# Edits to a minibinder against a RimJ/RimL family N-acetyltransferase

The starting design was a 91-residue minibinder modelled against a RimJ/RimL family protein N-acetyltransferase from Clostridium cadaveris. All structures and outcomes were computed, so every binding effect is a prediction.

Target sequence: MELETNRLILRKFRENDINEAAEYLKDIEVMKYIEKPFTNKETKDFIRKYGINNIPLIYALYEKNERKVIGHIIFHSFDSSDTYELGWIIGREYWGKGYCIEISKAVIEYGFNKMNLKKIIAETVKENKNSVALIKKLGLIEEKCVNKDYNDELIVFSIKSPYEN

Starting design: MDPTEEELRAIVERQVRRAPTEADRDALRRFFQQFIDAVLAGRPGGTIRIAVTSDRLAEQALRVMRGIREELRGEGWALLARWRLVIRRVD

Folding the sequences together gives this model.
């Protein structure tokens, strides 16, 4: 998958992207709701396994004016071949610039129109208010059938394809 | 560096053994065998669907899933933590 927007290119990771990925993956504020910040070795192993080798689960988010990788998009099958999960990790200095909305709209359109996906999901914890707001702005709706009678930390949102497949 | 089968089983067992009864522990082991099998099969994420006969068992299953996610994230296995649990109550 390779996509281009006004300011961004979403593409497969390359070996020489790893150092730029390390900058945001080691940032404790970036990783606050995700996992323990990565060491340089963990970044290399992660990007190689999930971004370079085999079928990618993550894609490099390249900013054309900065001429660098500023984050990545998580985009992979979830439950079935026609349902994908969408996620984001963006370097802290690039927050609040509309980058995630810009690229996520392109990914969602590609998923429904070119990949014939039937559904795209996103998940977050309720405490990550910025992520919740972003997911809703993209038009995803909280799934009503998920564990509402129990204390679950995870909120799952989805959007169904507007196209007949 | 994905977890081995032994590491996955250990993670699940550490969470399961905190349940109060052997019947609950046995049920939780069966539920989370689905997780172990899916990860070993290379699935990047998904839904684990379970049916429970009590609210107590539902709450224990959610606690186990939270604990598994926390351990996986603490070890740098975040993509393997992209599993959700969907619970149906049965009588």
């Amino acid at each position: 998958m390779e996509l281009e927007t006004n300011r961004l290119i979403l593409r497969k990771f390359r070996e020489n992207d790893i150092n730029e990925a390390a900058e945001y993956l080691k940032d404790i504020e970036v990783m606050k709701y995700i996992e323990k910040p990565f060491t340089n070795k963990e970044t290399k192993d992660f990007i190689r396994k999930y971004g370079i080798n085999n079928i990618p689960l993550i894609y490099a988010l390249y900013e054309k004016n900065e001429r660098k990788v500023i984050g990545h998009i998580i985009f992979h099958s979830f439950d079935s071949s026609d349902t994908y999960e969408l996620g984001w990790i963006i370097g802290r200095e690039y927050w609040g610039k509309g980058y995630c909305i810009e690229i996520s709209k392109a990914v969602i359109e590609y998923g429904f129109n070119k990949m014939n996906l039937k559904k795209i999901i996103a998940e977050t914890v309720k405490e990550n208010k910025n992520s919740v707001a972003l997911i809703k702005k993209l038009g995803l709706i909280e799934e009503k059938c998920v564990n509402k009678d129990y204390n679950d930390e995870l909120i799952v949102f989805s959007i169904k394809s507007p196209y007949e497949n | 560096m994905d977890p081995t089968e032994e590491e996955l089983r250990a993670i699940v067992e550490r969470q399961v053994r905190r349940a109060p009864t052997e019947a609950d522990r046995d049920a939780l082991r069966r539920f989370f065998q689905q997780f172990i099998d899916a990860v070993l099969a290379g699935r990047p994420g998904g839904t684990i669907r379970i049916a429970v006969t009590s609210d107590r068992l539902a709450e224990q299953a959610l606690r186990v899933m939270r604990g598994i996610r926390e351990e996986l994230r603490g070890e740098g296995w975040a993509l393997l933590a992209r599993w959700r649990l969907v619970i149906r109550r049965v009588d």

Binder helix 3 lay along the target's Tyr150 and the acidic loop after it, while helix 4 reached target Phe46, Tyr50 and Glu85. Binder strands 1 and 2 hydrogen-bonded to target Asp79 and Asn147, respectively.

## Arg43→Glu + Ala78→Gly

This candidate was predicted to bind better than the starting design and became the current lead. Loop residue 43 gave up its salt bridge to target Asp79. In helix 4, Gly78 replaced alanine's contact with target Glu35 with a backbone hydrogen bond, perhaps by allowing a closer approach. Neither edit was tested alone.

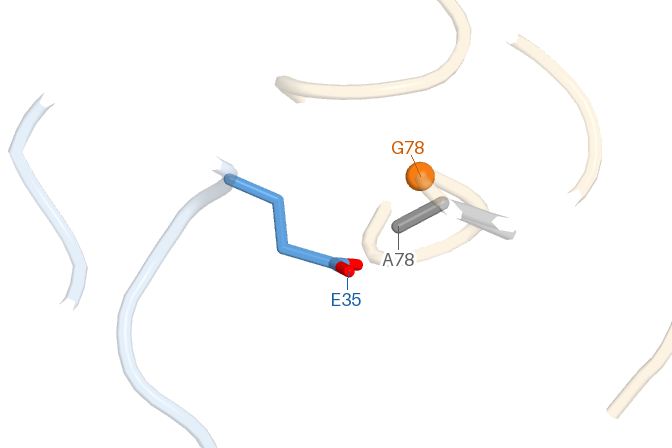
Ala78→Gly beside target Glu35, with the old side chain gray, the new one orange and target residues blue. Throughout, dashed lines are the polar contacts of just the one model drawn; a bond that most other predictions lack is treated as absent in the text.

## Asp2→Glu + Gln60→Glu + Gly78→Ala + Ala81→Gly

Given these edits, the model expected diminished binding. Near the binder's N-terminus, Glu2 lost aspartate's hold on target Lys49 and Tyr50. Ala78 touched target Phe46 in place of the hydrogen bond to Glu35. Positions 60 and 81 had no lasting target contact before or after.

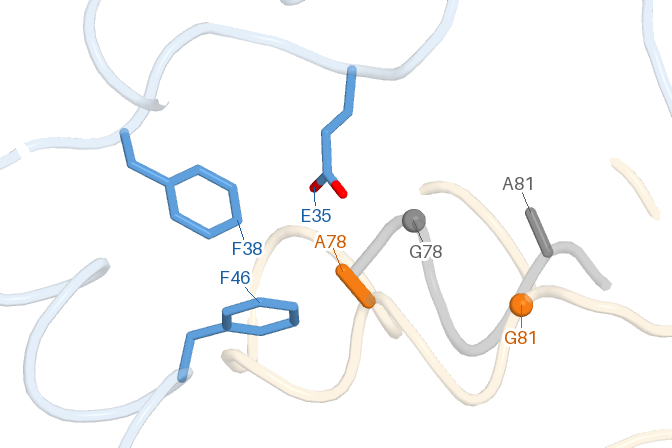
Gly78→Ala + Ala81→Gly near target Glu35, Phe38 and Phe46.

## Arg82→Lys

With Lys82, the modelled complex appeared about as stable as the current lead's, and the edit was set aside. This helix 4 residue lost contact with target Ile74 but kept the salt bridge to Glu85, suggesting that charge mattered most.

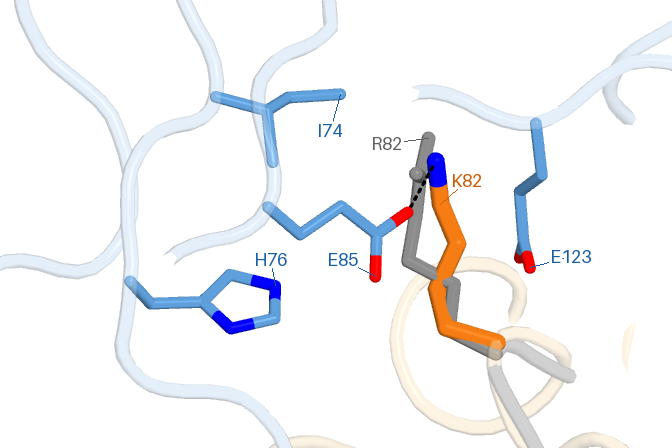
Arg82→Lys near target Ile74, Glu85 and Glu123.

## Arg73→Tyr

The prediction for Tyr73 was an impaired binder. The ring still met target Glu35, but along helix 3, binder Arg66 and Arg69 lost their contacts with target Glu153 and Leu154. A rigid ring may have unsettled the helix.

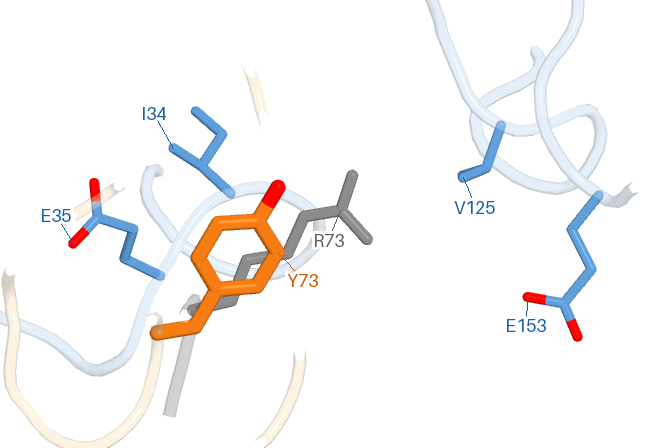
Arg73→Tyr near target Ile34, Glu35 and Glu153.

## Asp2→Arg + Glu75→Lys + Arg82→Lys + Ile87→Val

The model expected weaker binding from this combination. Arg2 put a like charge beside target Lys49, and the shorter Val87 in strand 2 kept its backbone bond to target Asn147 but no longer reached Tyr150. Either could have contributed. Lys82 still paired with target Glu85, and position 75 stayed clear of the target.

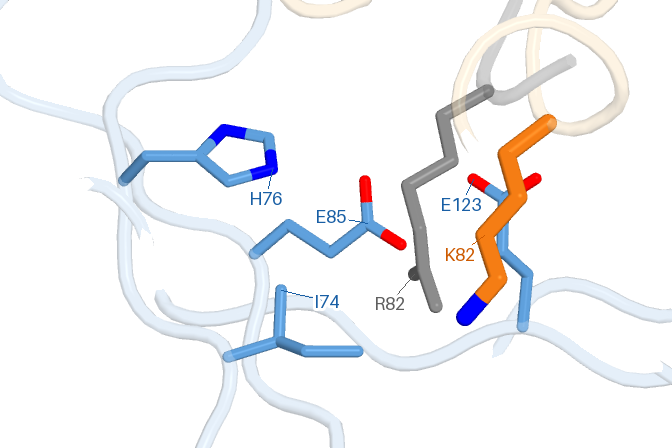
Arg82→Lys near target Glu85 and Glu123.

## Arg73→Met

Carrying Met73, the complex was computed to be roughly as stable as before, and the current lead stood. Methionine retained contact with target Glu35 and added Ile34 and a backbone hydrogen bond to Lys36. A long, flexible side chain apparently sufficed here without a charge.

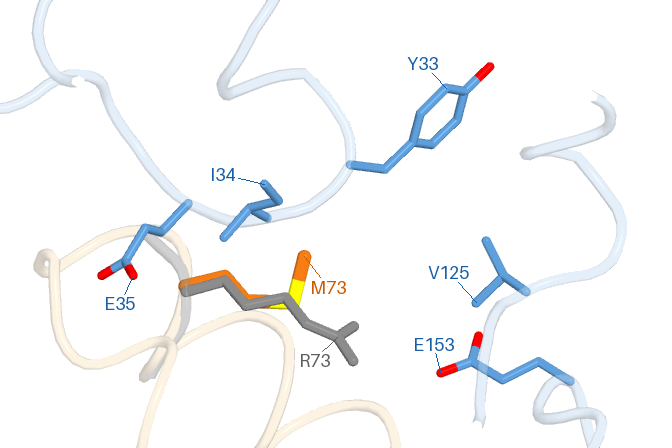
Arg73→Met near target Ile34 and Glu35.

## Ile87→Tyr

Tyr87 gave a severely impaired binder in the prediction, with no reliable placement on the target. Isoleucine had nestled against target Asn147 and Tyr150 while its backbone bonded to Asn147. The ring was probably too large for that space.

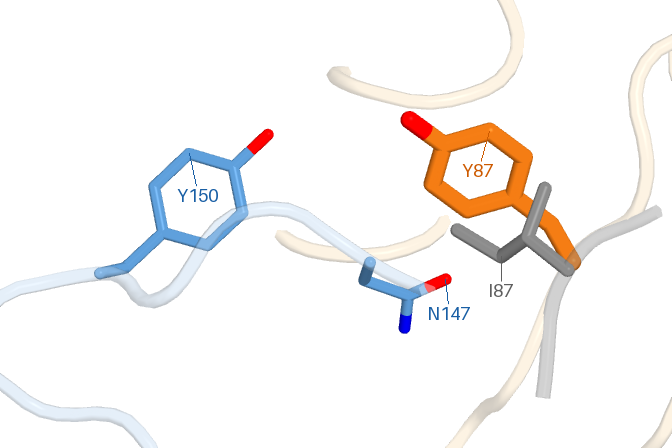
Ile87→Tyr beside target Asn147 and Tyr150.

## Asp2→Gly + Leu79→Phe + Arg82→Leu + Val86→His

Expected binding fell with these edits. Gly2 and Leu82 gave up the salt bridges to target Lys49 and Glu85, plausibly the main cost. In helix 4, Phe79 kept target Phe46 and Tyr50 but lost Ile74, while His86 touched target Val146 as valine had.

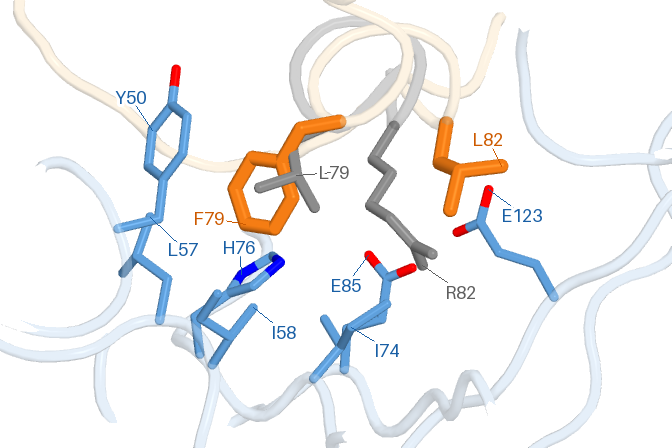
Leu79→Phe + Arg82→Leu near target Tyr50, Ile74 and Glu85.

## Arg69→Lys

The modelled complex with Lys69 appeared about as stable as the current lead's, which was kept. Lysine lost the salt bridge to target Glu153 and only grazed Leu154, so these helix 3 contacts seemed dispensable at this stage.

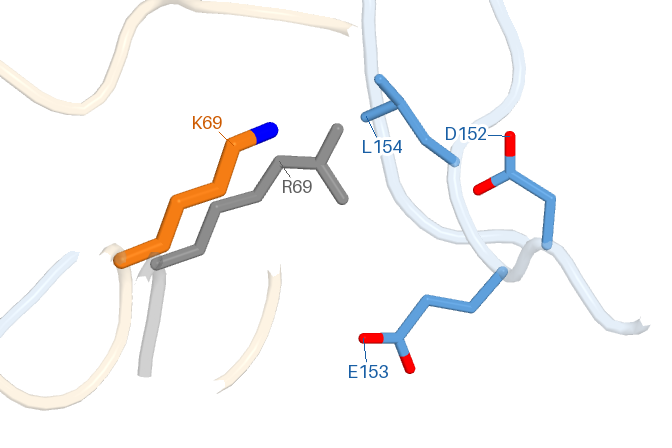
Arg69→Lys near target Asp152, Glu153 and Leu154.

## Leu62→Met

Met62 was predicted to give a greatly improved binder, which became the current lead. Like leucine, it rested against target Tyr150 and Asp152. Elsewhere, some contacts lapsed, but binder Asp55 and Arg82 gained salt bridges to target Lys148 and Glu123, respectively. The unbranched side chain may have let helix 3 settle more favorably.

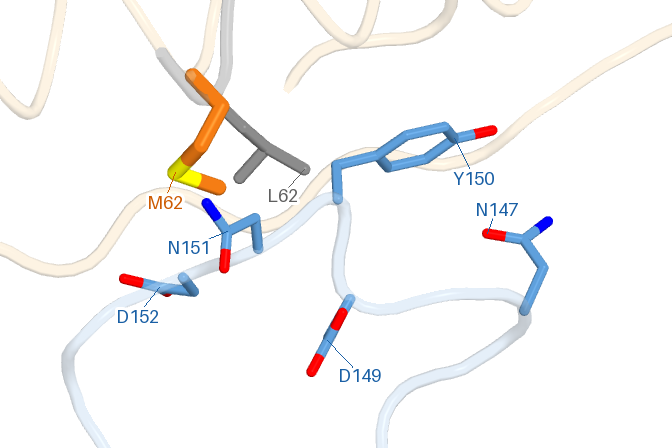
Leu62→Met near target Asn147, Tyr150 and Asp152.

## Asp2→Glu

Given Glu2 alone, the model expected improved binding, and the edit was carried forward. Glutamate kept the salt bridge to target Lys49 but lost the hydrogen bond to Tyr50, while binder Arg73 gained a backbone bond to target Lys36. These contacts did not clearly explain the gain, or why Glu2 had disengaged in the earlier combination.

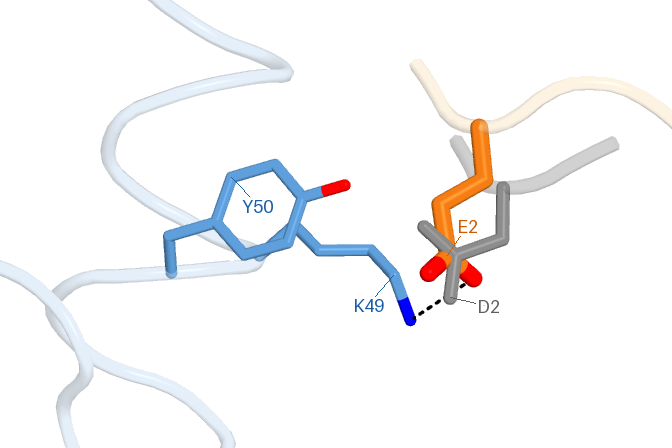
Asp2→Glu beside target Lys49 and Tyr50.

## Pro44→Leu + Glu59→Gln + Arg69→Lys + Arg89→Tyr

This complex was predicted to be far less stable, and the binder could not be placed with confidence. Loop residue Pro44 had sat against target Leu57 and His76, and Arg69 had bridged target Asp152 and Glu153. Positions 59 and 89 had been peripheral. Losing proline's rigidity may have mattered, but no cause was isolated.

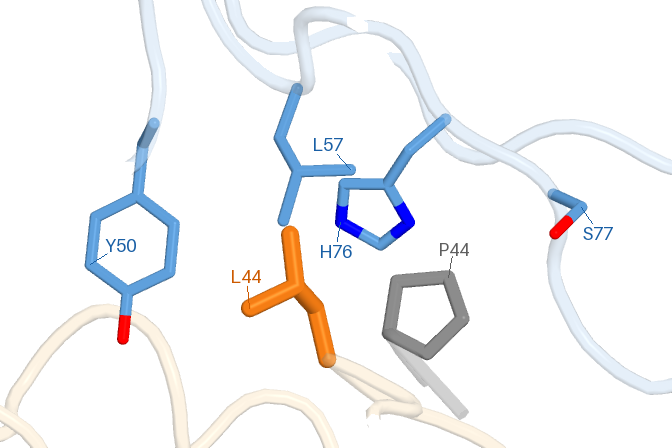
Pro44→Leu, laid onto the earlier design's pose, near target Leu57 and His76.

## Ile50→Ala + Glu59→Arg + Val64→Ala + Val86→Lys

The prediction was an improved binder, and this candidate became the current lead. Positions 50 and 64 stayed off the target, Arg59 skimmed target Tyr150 as glutamate had, and Lys86 just brushed Asn147. The benefit seemed indirect: binder Met62 and Leu85 gained contacts with target Asn147, and Ile87 with Val146. No single edit could be credited.

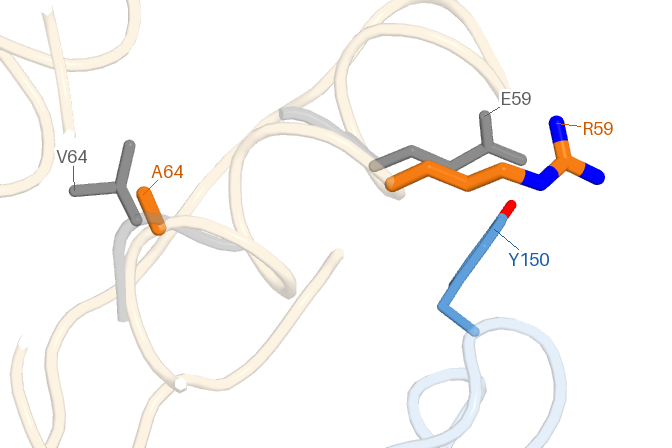
Glu59→Arg + Val64→Ala near target Tyr150.

## Arg82→Phe

With Phe82, the model expected diminished binding. The ring touched target Glu123 and Leu154 but could not replace arginine's salt bridges to Glu85 and Glu123. Together with the tolerance of lysine, this suggested a site that favors positive charge.

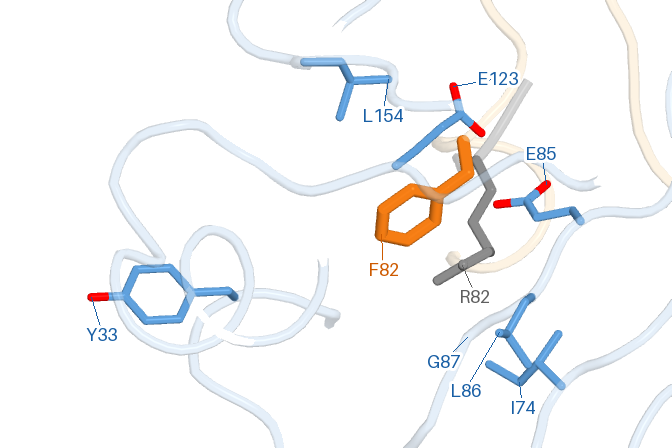
Arg82→Phe near target Ile74, Glu85, Glu123 and Leu154.

## Gly46→Phe + Gly74→Gln

The modelled complex with this pair appeared much less stable. Like the glycines, Phe46 in a binder loop hardly met target Phe78 and Asp79, and Gln74 in helix 3 hardly met target Lys36. Binder Leu79 gained contacts, but Met1 lost target Asp45 and Phe46. The backbone may have needed glycine at one or both positions.

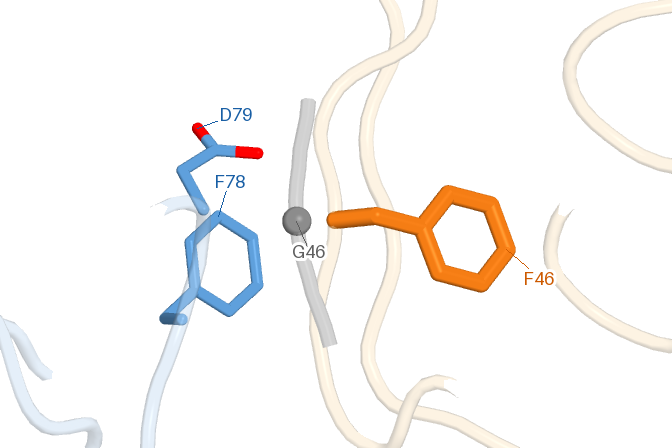
Gly46→Phe near target Phe78 and Asp79.

## Met1→Glu + Met62→Leu + Arg73→Lys + Gly76→Arg

This candidate was predicted to be a greatly impaired binder. Its pose shifted, and its bonds from Gly45 and Arg49 to target Asp79 were lost. Glu1 left methionine's site among target Phe38, Glu42, Asp45 and Phe46. Leu62 lost target Asn147, Lys73 lacked arginine's bonds to target Lys36 and Glu153, and loop residue 76 remained peripheral.

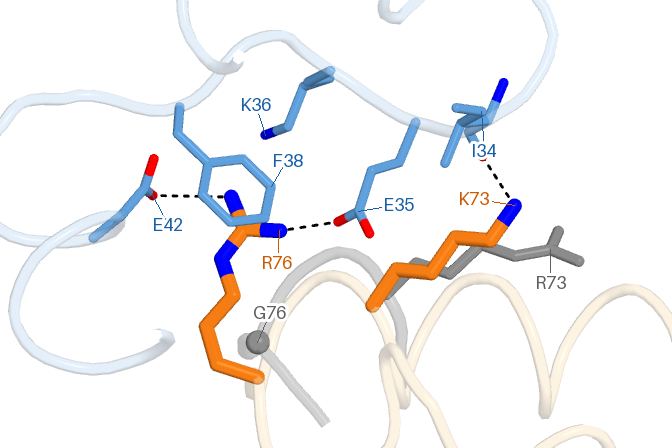
Arg73→Lys + Gly76→Arg near target Ile34, Glu35 and Lys36, with the old binder laid onto the new pose.

## Met1→Glu + Gly45→Ser + Arg59→Asp + Met62→Leu

Expected binding dropped sharply with these edits. Glu1 brought a like charge close to target Asp45, and Leu62 again lost target Asn147. Ser45 traded the backbone bond to target Asp79 for contacts with Phe78 and Glu85, while Asp59 stayed marginal. The edits shared with the previous candidate were plausible causes, though not isolated here.

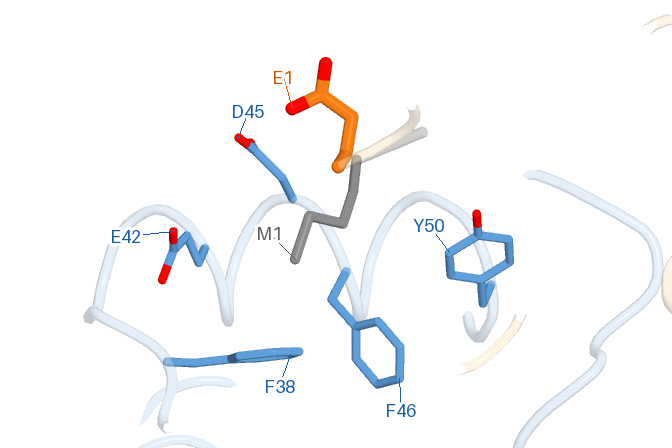
Met1→Glu near target Phe38, Glu42, Asp45 and Phe46.

## Arg73→Glu

Carrying Glu73, the complex was computed to be far less stable. The residue lost its bonds to target Lys36 and Glu153 and its contact with Ile34, and binder Met1 lost much of its site. Because neutral methionine had been tolerated, repulsion from target Glu35 and Glu153 was a likely cause.

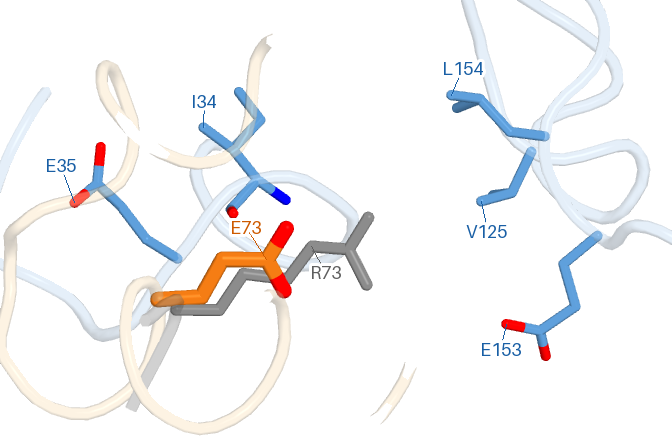
Arg73→Glu near target Ile34, Glu35 and Glu153.

## The final design and what the target favors

The best design carried Asp2→Glu + Arg43→Glu + Ile50→Ala + Glu59→Arg + Leu62→Met + Val64→Ala + Ala78→Gly + Val86→Lys. It was predicted to bind far better than the starting design, through a confidently modelled interface.

Final design: MEPTEEELRAIVERQVRRAPTEADRDALRRFFQQFIDAVLAGEPGGTIRAAVTSDRLARQAMRAMRGIREELRGEGWGLLARWRLKIRRVD

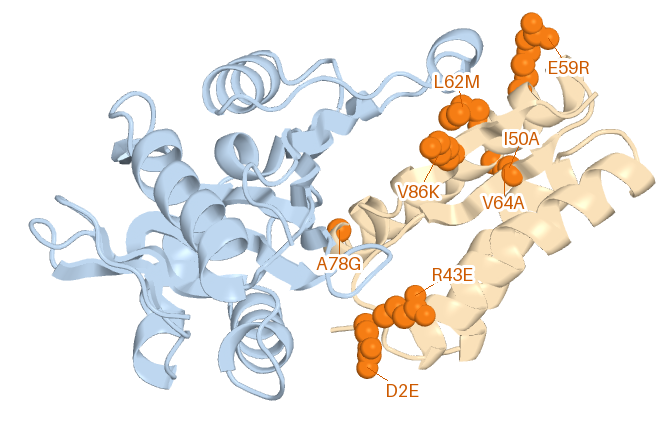
The final complex, with the target pale blue, the binder pale orange and side chains differing from the start as orange spheres.

The predictions favored well-fitted nonpolar side chains against the target's aromatic residues: binder Met62 and Ile87 at Tyr150, and Met1 and Leu79 around Phe46. Methionine at 62 gave the largest gain from a lone edit. Backbone hydrogen bonds to target Glu35, Asp79 and Asn147 anchored the pose.

They also favored matched charges, with a basic residue at binder position 82 facing target Glu85 and Glu123, and glutamate at position 2 facing target Lys49. Position 73 accepted arginine or methionine.

The predictions argued against aromatic rings at binder positions 73, 82 and 87, and against an acid at 73. Less certainly, because these edits came only in groups, they favored keeping Met1, Pro44 and the glycines at 45, 46, 74, 76 and 78, and avoiding a positive charge at position 2.